Student: The target is membrane-anchored ubiquitin-fold protein 2 from Oryza sativa subsp. japonica.

Target sequence: MASGGGGGGGMEAVEVRFRLDDGSDIGPSMHDQATTVTALKEFVLARWPQGKEIAPRTVNDVTIINAGQVLENNRTLAESRNLAAESPEGPITMHVVVRRSRPERRVKQPPKARPPERIGCGC

Starting minibinder: GHLSAGERERIMERRRRRAMRIIMRYYREARRLIKSPEAKAELASLLATAMYRLYEQGEDPEEVVRRFRRMVRRFLRRVRAREKAKAEAAAASQ

A model of the two together, with the target as the first chain:
């Protein structure tokens, strides 16, 4: 008579790459699927590269997007995956958006009253 | 100009709609150039990023467009590089 004690949260950790606005990456790195989105944001915050124009100060400044969806803090990585959209071989690529402080003044030059069809392009 | 608050909001909303039309045009063009589900998912994330910046964070619409174009260019370059590397690996194994 065998008792079914198969509950070892033994799902294999998954590899995640966090892609930043400038095209650079944090990771890839391995994460337990039970990891919360809040913890993923803490990971991104702790490994934020030096010298970037904008850097998050707290978890609340970090937004993670996966497969077109904004991730919710109270969900796990497992709950935030879109398996149909994943490569079987590669890391999951997630995108990071950092909260920007809106400047009280935009640019030194005011925007043109009517934007051109090709925005600022000399082509 | 002496624009009312309502008029300024209407102008901003028109700028956002124009920005979204440009973003969607570029998105659709890029989507035609990719095949894999993971590449399509990444492109969808780039679009979601732009929409979030535009509507949730209220960023300057023209700046959001410029950033989206740059991100898509980098994305397509990465997809092309991966496909080239795959083709070179296949040729080397013959």
């Amino acid at each position: 008579m065998a008792s079914g004690g198969g509950g070892g949260g033994g799902m294999e950790a998954v590899e995640v790459r966090f892609r930043l606005d400038d095209g650079s990456d944090i990771g890839p790195s391995m994460h337990d699927q039970a990891t919360t989105v809040t913890a993923l944001k803490e990971f991104v915050l702790a490994r934020w590269p030096q010298g970037k124009e904008i850097a998050p100060r707290t978890v609340n400044d970090v937004t993670i997007i996966n497969a077109g969806q904004v991730l919710e803090n109270n969900r796990t990585l497992a709950e935030s995956r879109n398996l149909a959209a994943e490569s079987p071989e590669g890391p999951i690529t997630m995108h990071v958006v950092v909260r920007r402080s809106r400047p009280e003044r935009r640019v030194k030059q005011p925007p043109k009253a009517r934007p051109p069809e090709r925005i600022g392009c000399g082509c | 100009g002496h624009l009312s608050a309502g008029e300024r909001e209407r102008i901003m909303e028109r700028r956002r709609r124009r920005a979204m039309r440009i973003i969607m045009r570029y998105y659709r063009e890029a989507r035609r150039l990719i095949k894999s589900p993971e590449a399509k998912a990444e492109l969808a994330s780039l679009l979601a990023t732009a929409m979030y910046r535009l509507y949730e964070q209220g960023e300057d619409p023209e700046e959001v467009v410029r950033r989206f174009r740059r991100m898509v260019r980098r994305f397509l370059r990465r997809v092309r590089a991966r496909e080239k590397a795959k083709a070179e690996a296949a040729a080397a194994s013959q």

Tutor: All structures and effects of edits discussed here are computational predictions, not measurements.

Student: Could the binder edit R53Q boost binding to the target?

Tutor: No, it is predicted to reduce binding greatly. R53, on the binder's helix 2, forms a salt bridge with target D21 and rests against target V97. The shorter, neutral glutamine only grazes them, and the binder shifts, so losing close contact with this patch probably matters. The starting design remains the parent sequence.

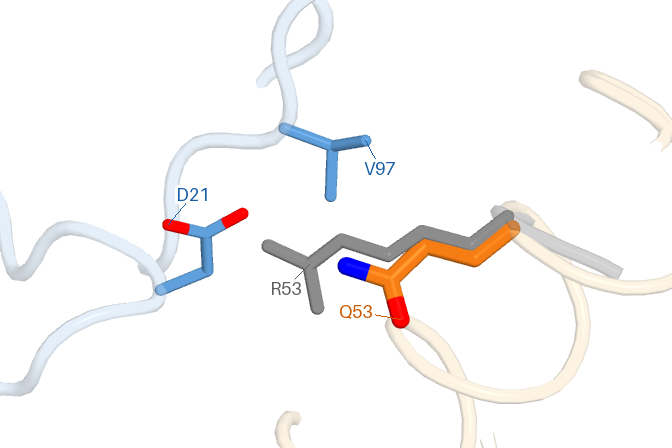
R53Q near target D21 and V97, with the old side chain gray, the new one orange and target residues blue. In every panel, a dashed line is a polar contact in that particular model; the discussion ignores those that don't recur across predictions.

Student: How should the E59Y variant rank against the parent sequence?

Tutor: Far below it in predicted binding. E59 sits in a binder loop and lies against target R100. With tyrosine, the binder cannot be placed reliably, leaving no new contacts to interpret. An acidic side chain may suit that positive neighbor better than a bulky ring.

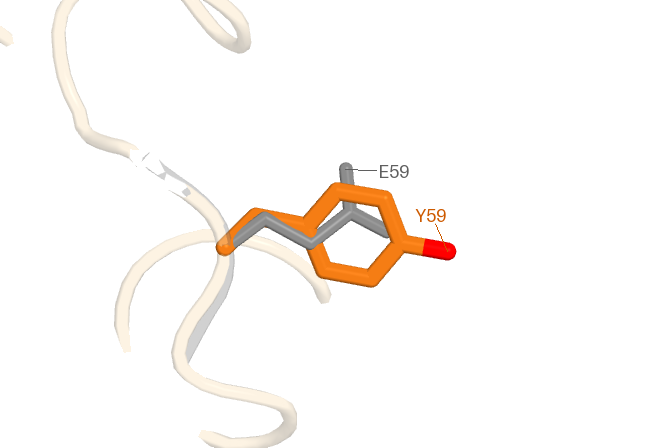
E59Y, with no target residue near enough to be drawn.

Student: Where does the Q57N variant stand relative to the parent sequence?

Tutor: Ahead in predicted binding, so the edit is kept. On helix 2, Q57 only brushes the target from V97 to R100. The binder shifts, and asparagine hydrogen-bonds to the backbone of target V98 and R100 while nestling against R99 and R100. Being one carbon shorter seems to put the amide where that backbone can use it.

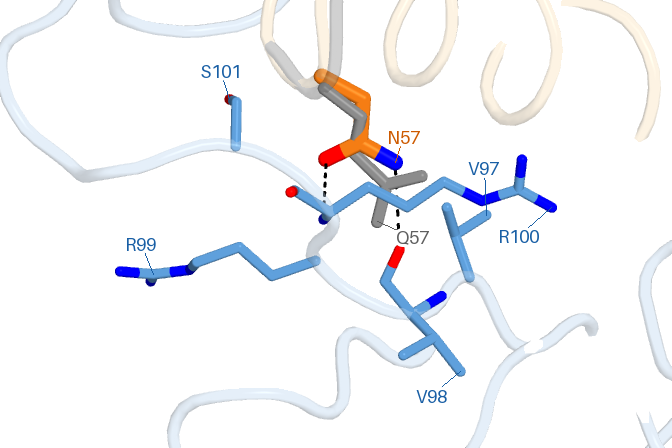
Q57N beside target V97, V98, R99 and R100.

Student: True or false: Y52H/N57Q/S93A makes the binder weaker.

Tutor: True, it is predicted to be far weaker. Y52 on helix 2 hydrogen-bonds to target T63 and covers T63 and V97. The variant docks differently, with histidine at target A67 and G68, bonding to the G68 backbone. N57Q gives up the backbone bonds just gained, which likely contributes. Binder position 93, on helix 3, has no lasting contact either way.

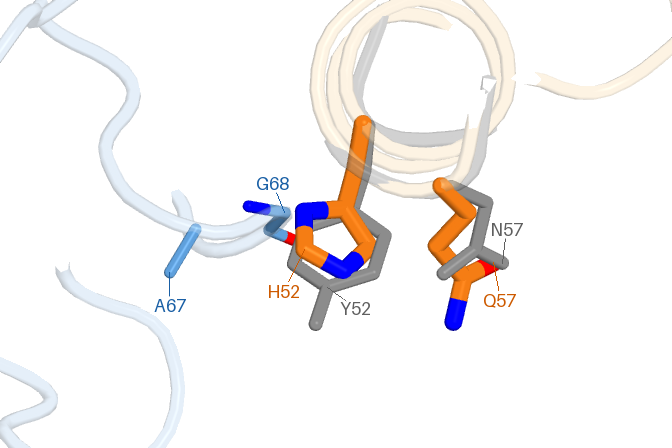
Y52H and N57Q, shown with target A67 and G68.

Student: Could E38K/E42D/Y52H/N57Q strengthen binding?

Tutor: No, a large drop is expected. On helix 2, E38 leans on target S87 and E42 skims target T93 and H95, whereas their replacements hold no contact. Again the binder docks differently, its H52 meets target A67 and G68, and its Q57 disengages. The two edits shared with the previous variant are plausible causes, though this one cannot separate the four.

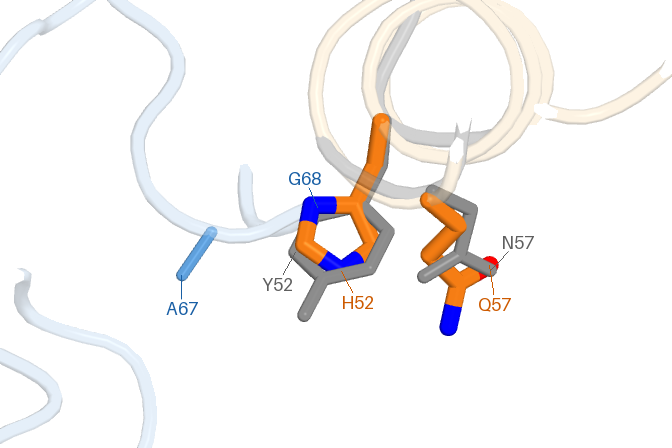
The Y52H and N57Q edits of this variant, with target A67 and G68.

Student: How should M51S/R53W/R67E rank?

Tutor: Far below the parent sequence, by prediction. Tryptophan still touches target D21 but cannot form arginine's salt bridge. R67E, on helix 3, removes a positive charge near target R100 without gaining a partner, and binder position 51 has no stable contact before or after. The binder shifts and its N57 loses the bond to target R100, perhaps because the large ring fits poorly.

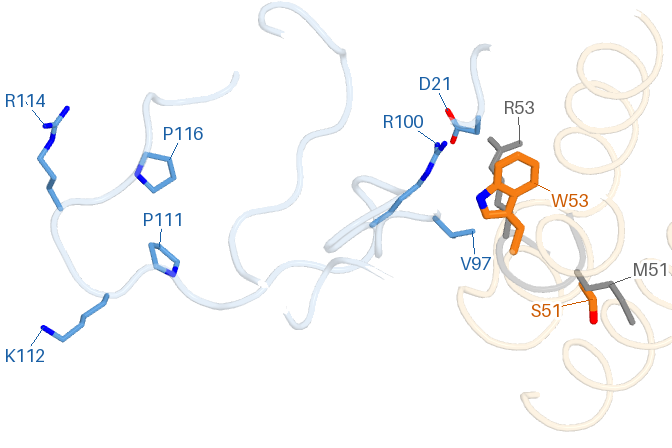
R53W and M51S, with target residues including D21, V97 and R100.

Student: Where does A44Q/A48L/N57V/R67K stand?

Tutor: Behind the parent sequence in modelled binding. On helix 2, position 44 stays marginal, while L48 keeps alanine's contacts with target I65 and G68 and adds Q69. In the shifted binder, K67 gains a salt bridge to target D21. However, V57 merely rests on target R100, and its side chain cannot hydrogen-bond. That loss may outweigh the gains.

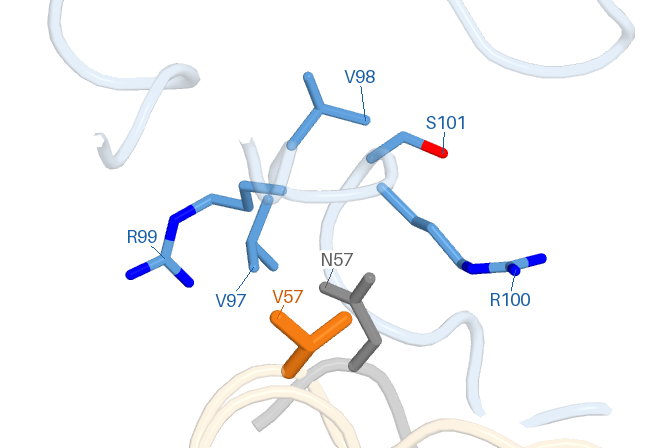
N57V alongside target V97 through S101.

Student: True or false: M20I/S45I/M51V/N57F weakens binding.

Tutor: True, predicted binding falls sharply, and no dependable arrangement emerges. S45 on helix 2 hydrogen-bonds to the backbone of target A67 and G68 and touches H95. S45I and N57F therefore remove two sets of backbone bonds, a likely explanation. Binder M20, on helix 1, and M51 have no regular target contact to lose.

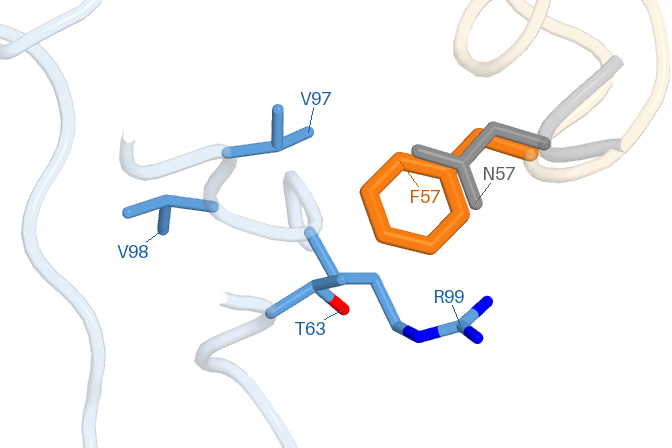
N57F with target T63, V97, V98 and R99.

Student: Could T49N/E59W/M71H improve binding?

Tutor: No, it is expected to bind far more weakly. In the parent sequence, T49 on helix 2 sits against target V97, loop residue E59 forms a salt bridge with target R100, and M71 on helix 3 touches target D21. The variant's placement is too uncertain to give contacts. A more polar group beside valine and the lost charge pair could both hurt.

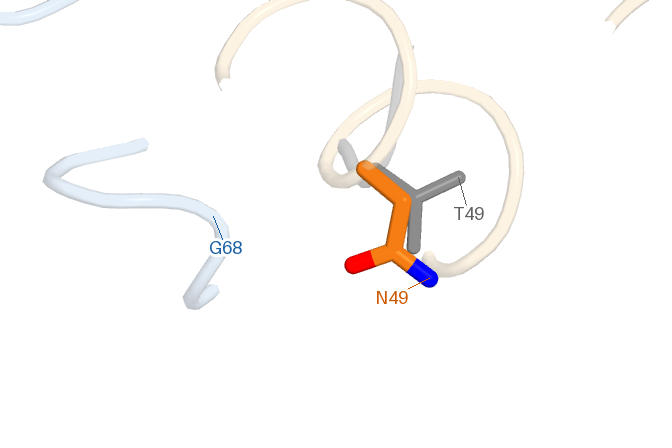
T49N with target G68.

Student: How does L47A/M51E/Y55F rank?

Tutor: Above the parent sequence in predicted binding, and all three edits are carried forward. None of these helix 2 positions has a persistent target contact before or after, so the contacts do not explain the gain.

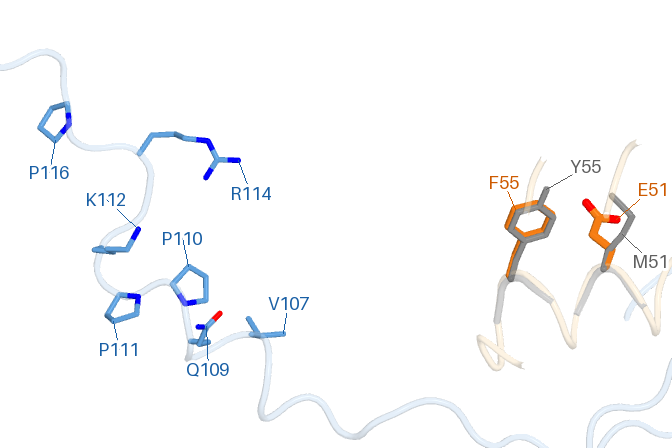
Y55F and M51E, with target residues including P110, P111, K112 and R114.

Student: Where does A41G/E42A/R53E/N57L stand against this new parent sequence?

Tutor: Behind it, according to the prediction. Trimming side chains on helix 2 loosens position 41 from target A67 and removes the hydrogen bond that E42 now makes to target T93. E53 touches target V97 but brings a negative charge beside target D21, while L57 touches target R99 without any backbone bonds. The binder shifts, and both repulsion and lost hydrogen bonds may contribute.

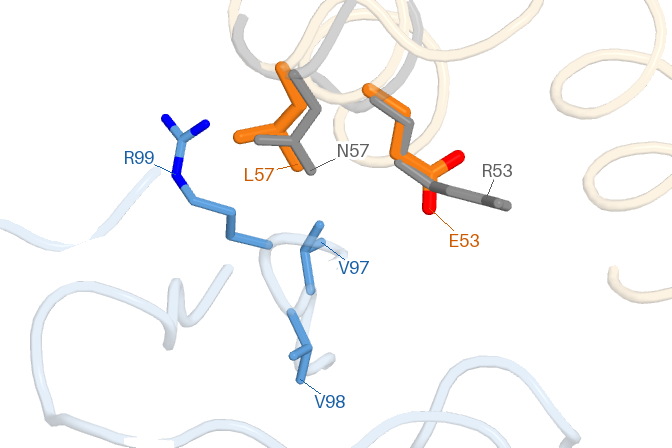
N57L and R53E, with target V97, V98 and R99.

Student: True or false: E38D/S45I/L46H gives a weaker binder.

Tutor: True, far weaker by prediction, with no trustworthy docking. In the parent sequence, E38 contacts target E86 and S87, while S45 and its helix 2 neighbor L46 both lie against target H95. Isoleucine cannot make serine's bonds to the target's A67 and G68 backbone. Both variants containing S45I fare badly, which casts suspicion on it, although it never appears alone.

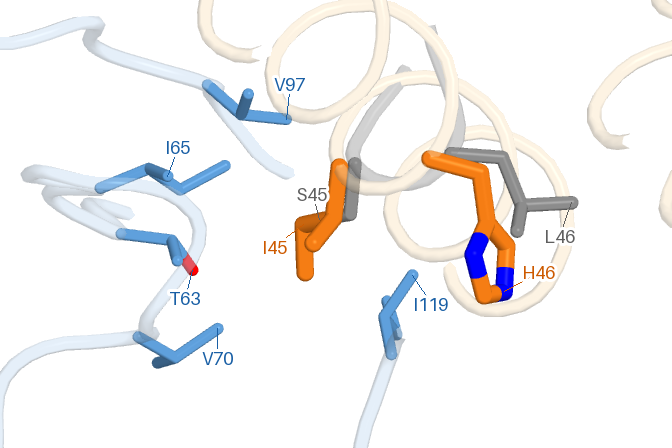
S45I and L46H, with target residues including T63, I65, V70 and V97.

Student: Could P37T/E38M/A41F/N57W boost binding?

Tutor: No, predicted binding stays about level, and the parent sequence is retained. On helix 2, position 37 remains peripheral, M38 adds target A85, and F41 reaches beyond target A67 to A84 and A85. W57 trades the backbone bonds for contact with target D61 and R99. Broader packing may offset the lost polar interactions.

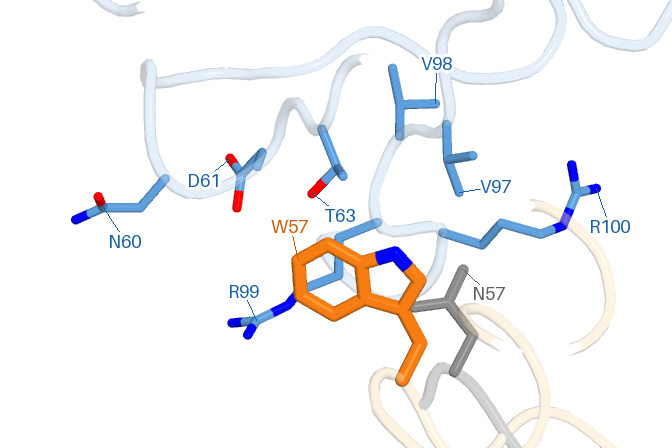
N57W among target residues including D61, V98, R99 and R100.

Student: How should A41G/T49I/Y52F rank?

Tutor: Above the parent sequence in computed binding, so it takes over that role. I49 keeps threonine's contact with target V97 and adds H95. F52 gives up the hydrogen bond to target T63, yet still covers T63 and V97 and also reaches R99. G41 mostly withdraws from target A67. A more hydrophobic face over the target's strands plausibly helps, but no single edit can be credited.

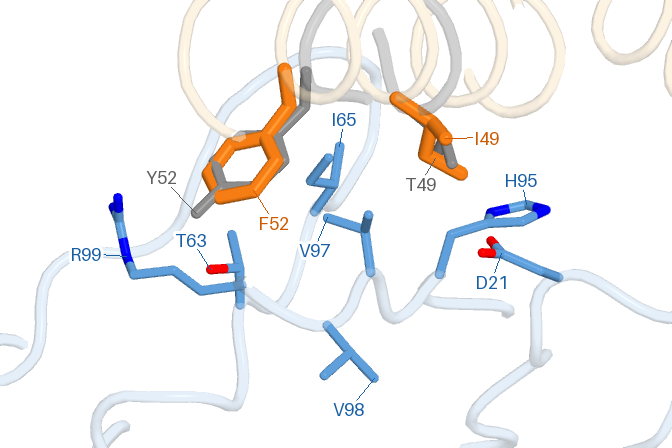
Y52F and T49I, with target residues including T63, H95, V97 and R99.

Student: Where does E38A/E42Q/R53M/F75H stand?

Tutor: Slightly ahead in predicted binding, and it becomes the parent sequence. A38 touches target E86 as well as S87, and Q42 settles onto target T93 and H95, which glutamate only skims. M53 loses the salt bridge to target D21 but stays against it, while binder R67 forms a bridge there and binder M71 regains contact. That handover may explain why losing arginine is tolerated here. Position 75, on helix 3, has no consistent contact in either form.

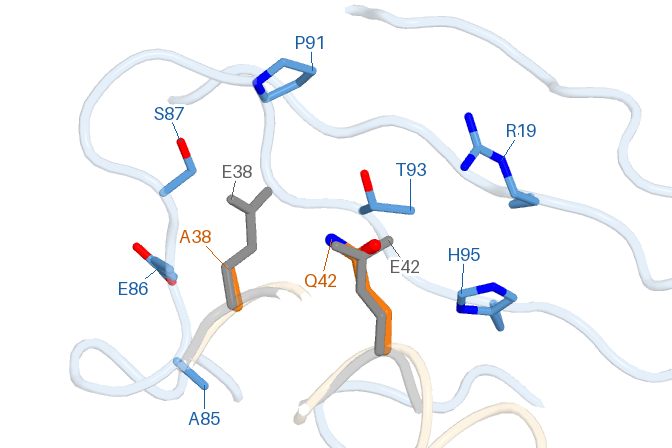
E38A and E42Q, with target residues including E86, S87, T93 and H95.

Student: True or false: F52I makes the binder weaker.

Tutor: False, its predicted binding hardly moves. Isoleucine keeps the contact with target V97 but not those with T63 and R99, and binder E56 loses its salt bridge to target R99. New salt bridges, from binder E13 to target R102 and binder K86 to target E89, may compensate. A ring seems dispensable here, though the parent sequence keeps F52.

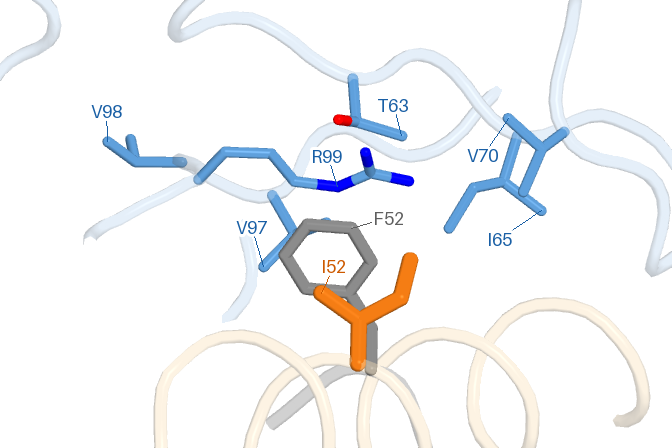
F52I with target residues including T63, V97 and R99.

Student: Which design is best overall?

Tutor: The one combining Q57N, L47A/M51E/Y55F, A41G/T49I/Y52F and E38A/E42Q/R53M/F75H. It is predicted to bind far better than the starting design, with a confidently modelled interface.

Final sequence: GHLSAGERERIMERRRRRAMRIIMRYYREARRLIKSPAAKGQLASLAAIAEFMLFENGEDPEEVVRRFRRMVRRHLRRVRAREKAKAEAAAASQ

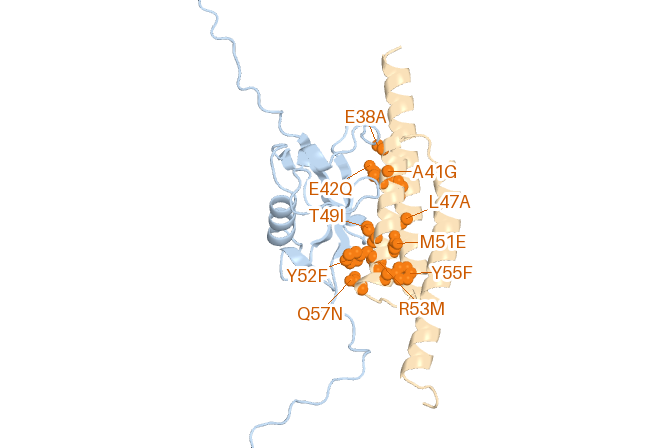
The final complex, with the target pale blue, the binder pale orange and side chains that differ from the start as orange spheres.

Student: What does this target want from a binder?

Tutor: The predictions favor a helix that lays hydrophobic side chains across the target's strands, with binder L46, A48, I49 and F52 covering target T63, I65, H95 and V97. Isoleucine also serves at 52. Short polar side chains flank this patch and bond to the target's backbone: binder S45 to A67 and G68, and binder N57 to V98 and R100. Asparagine at 57 is the only gain traced to a single edit.

Around that core, they favor complementary charges, with binder E56 and E59 facing target R99 and R100, and binder R67 facing target D21. Binder M53 and M71 also rest against D21, while binder R74 and R78 bond to the target backbone from D21 to G23.

They disfavor glutamine at binder positions 53 and 57, and aromatic rings at 59. Less certainly, since these edits come in groups, they also argue against isoleucine at 45, polar replacements at 46 and 49, histidine at 52, and glutamate or tryptophan at 53.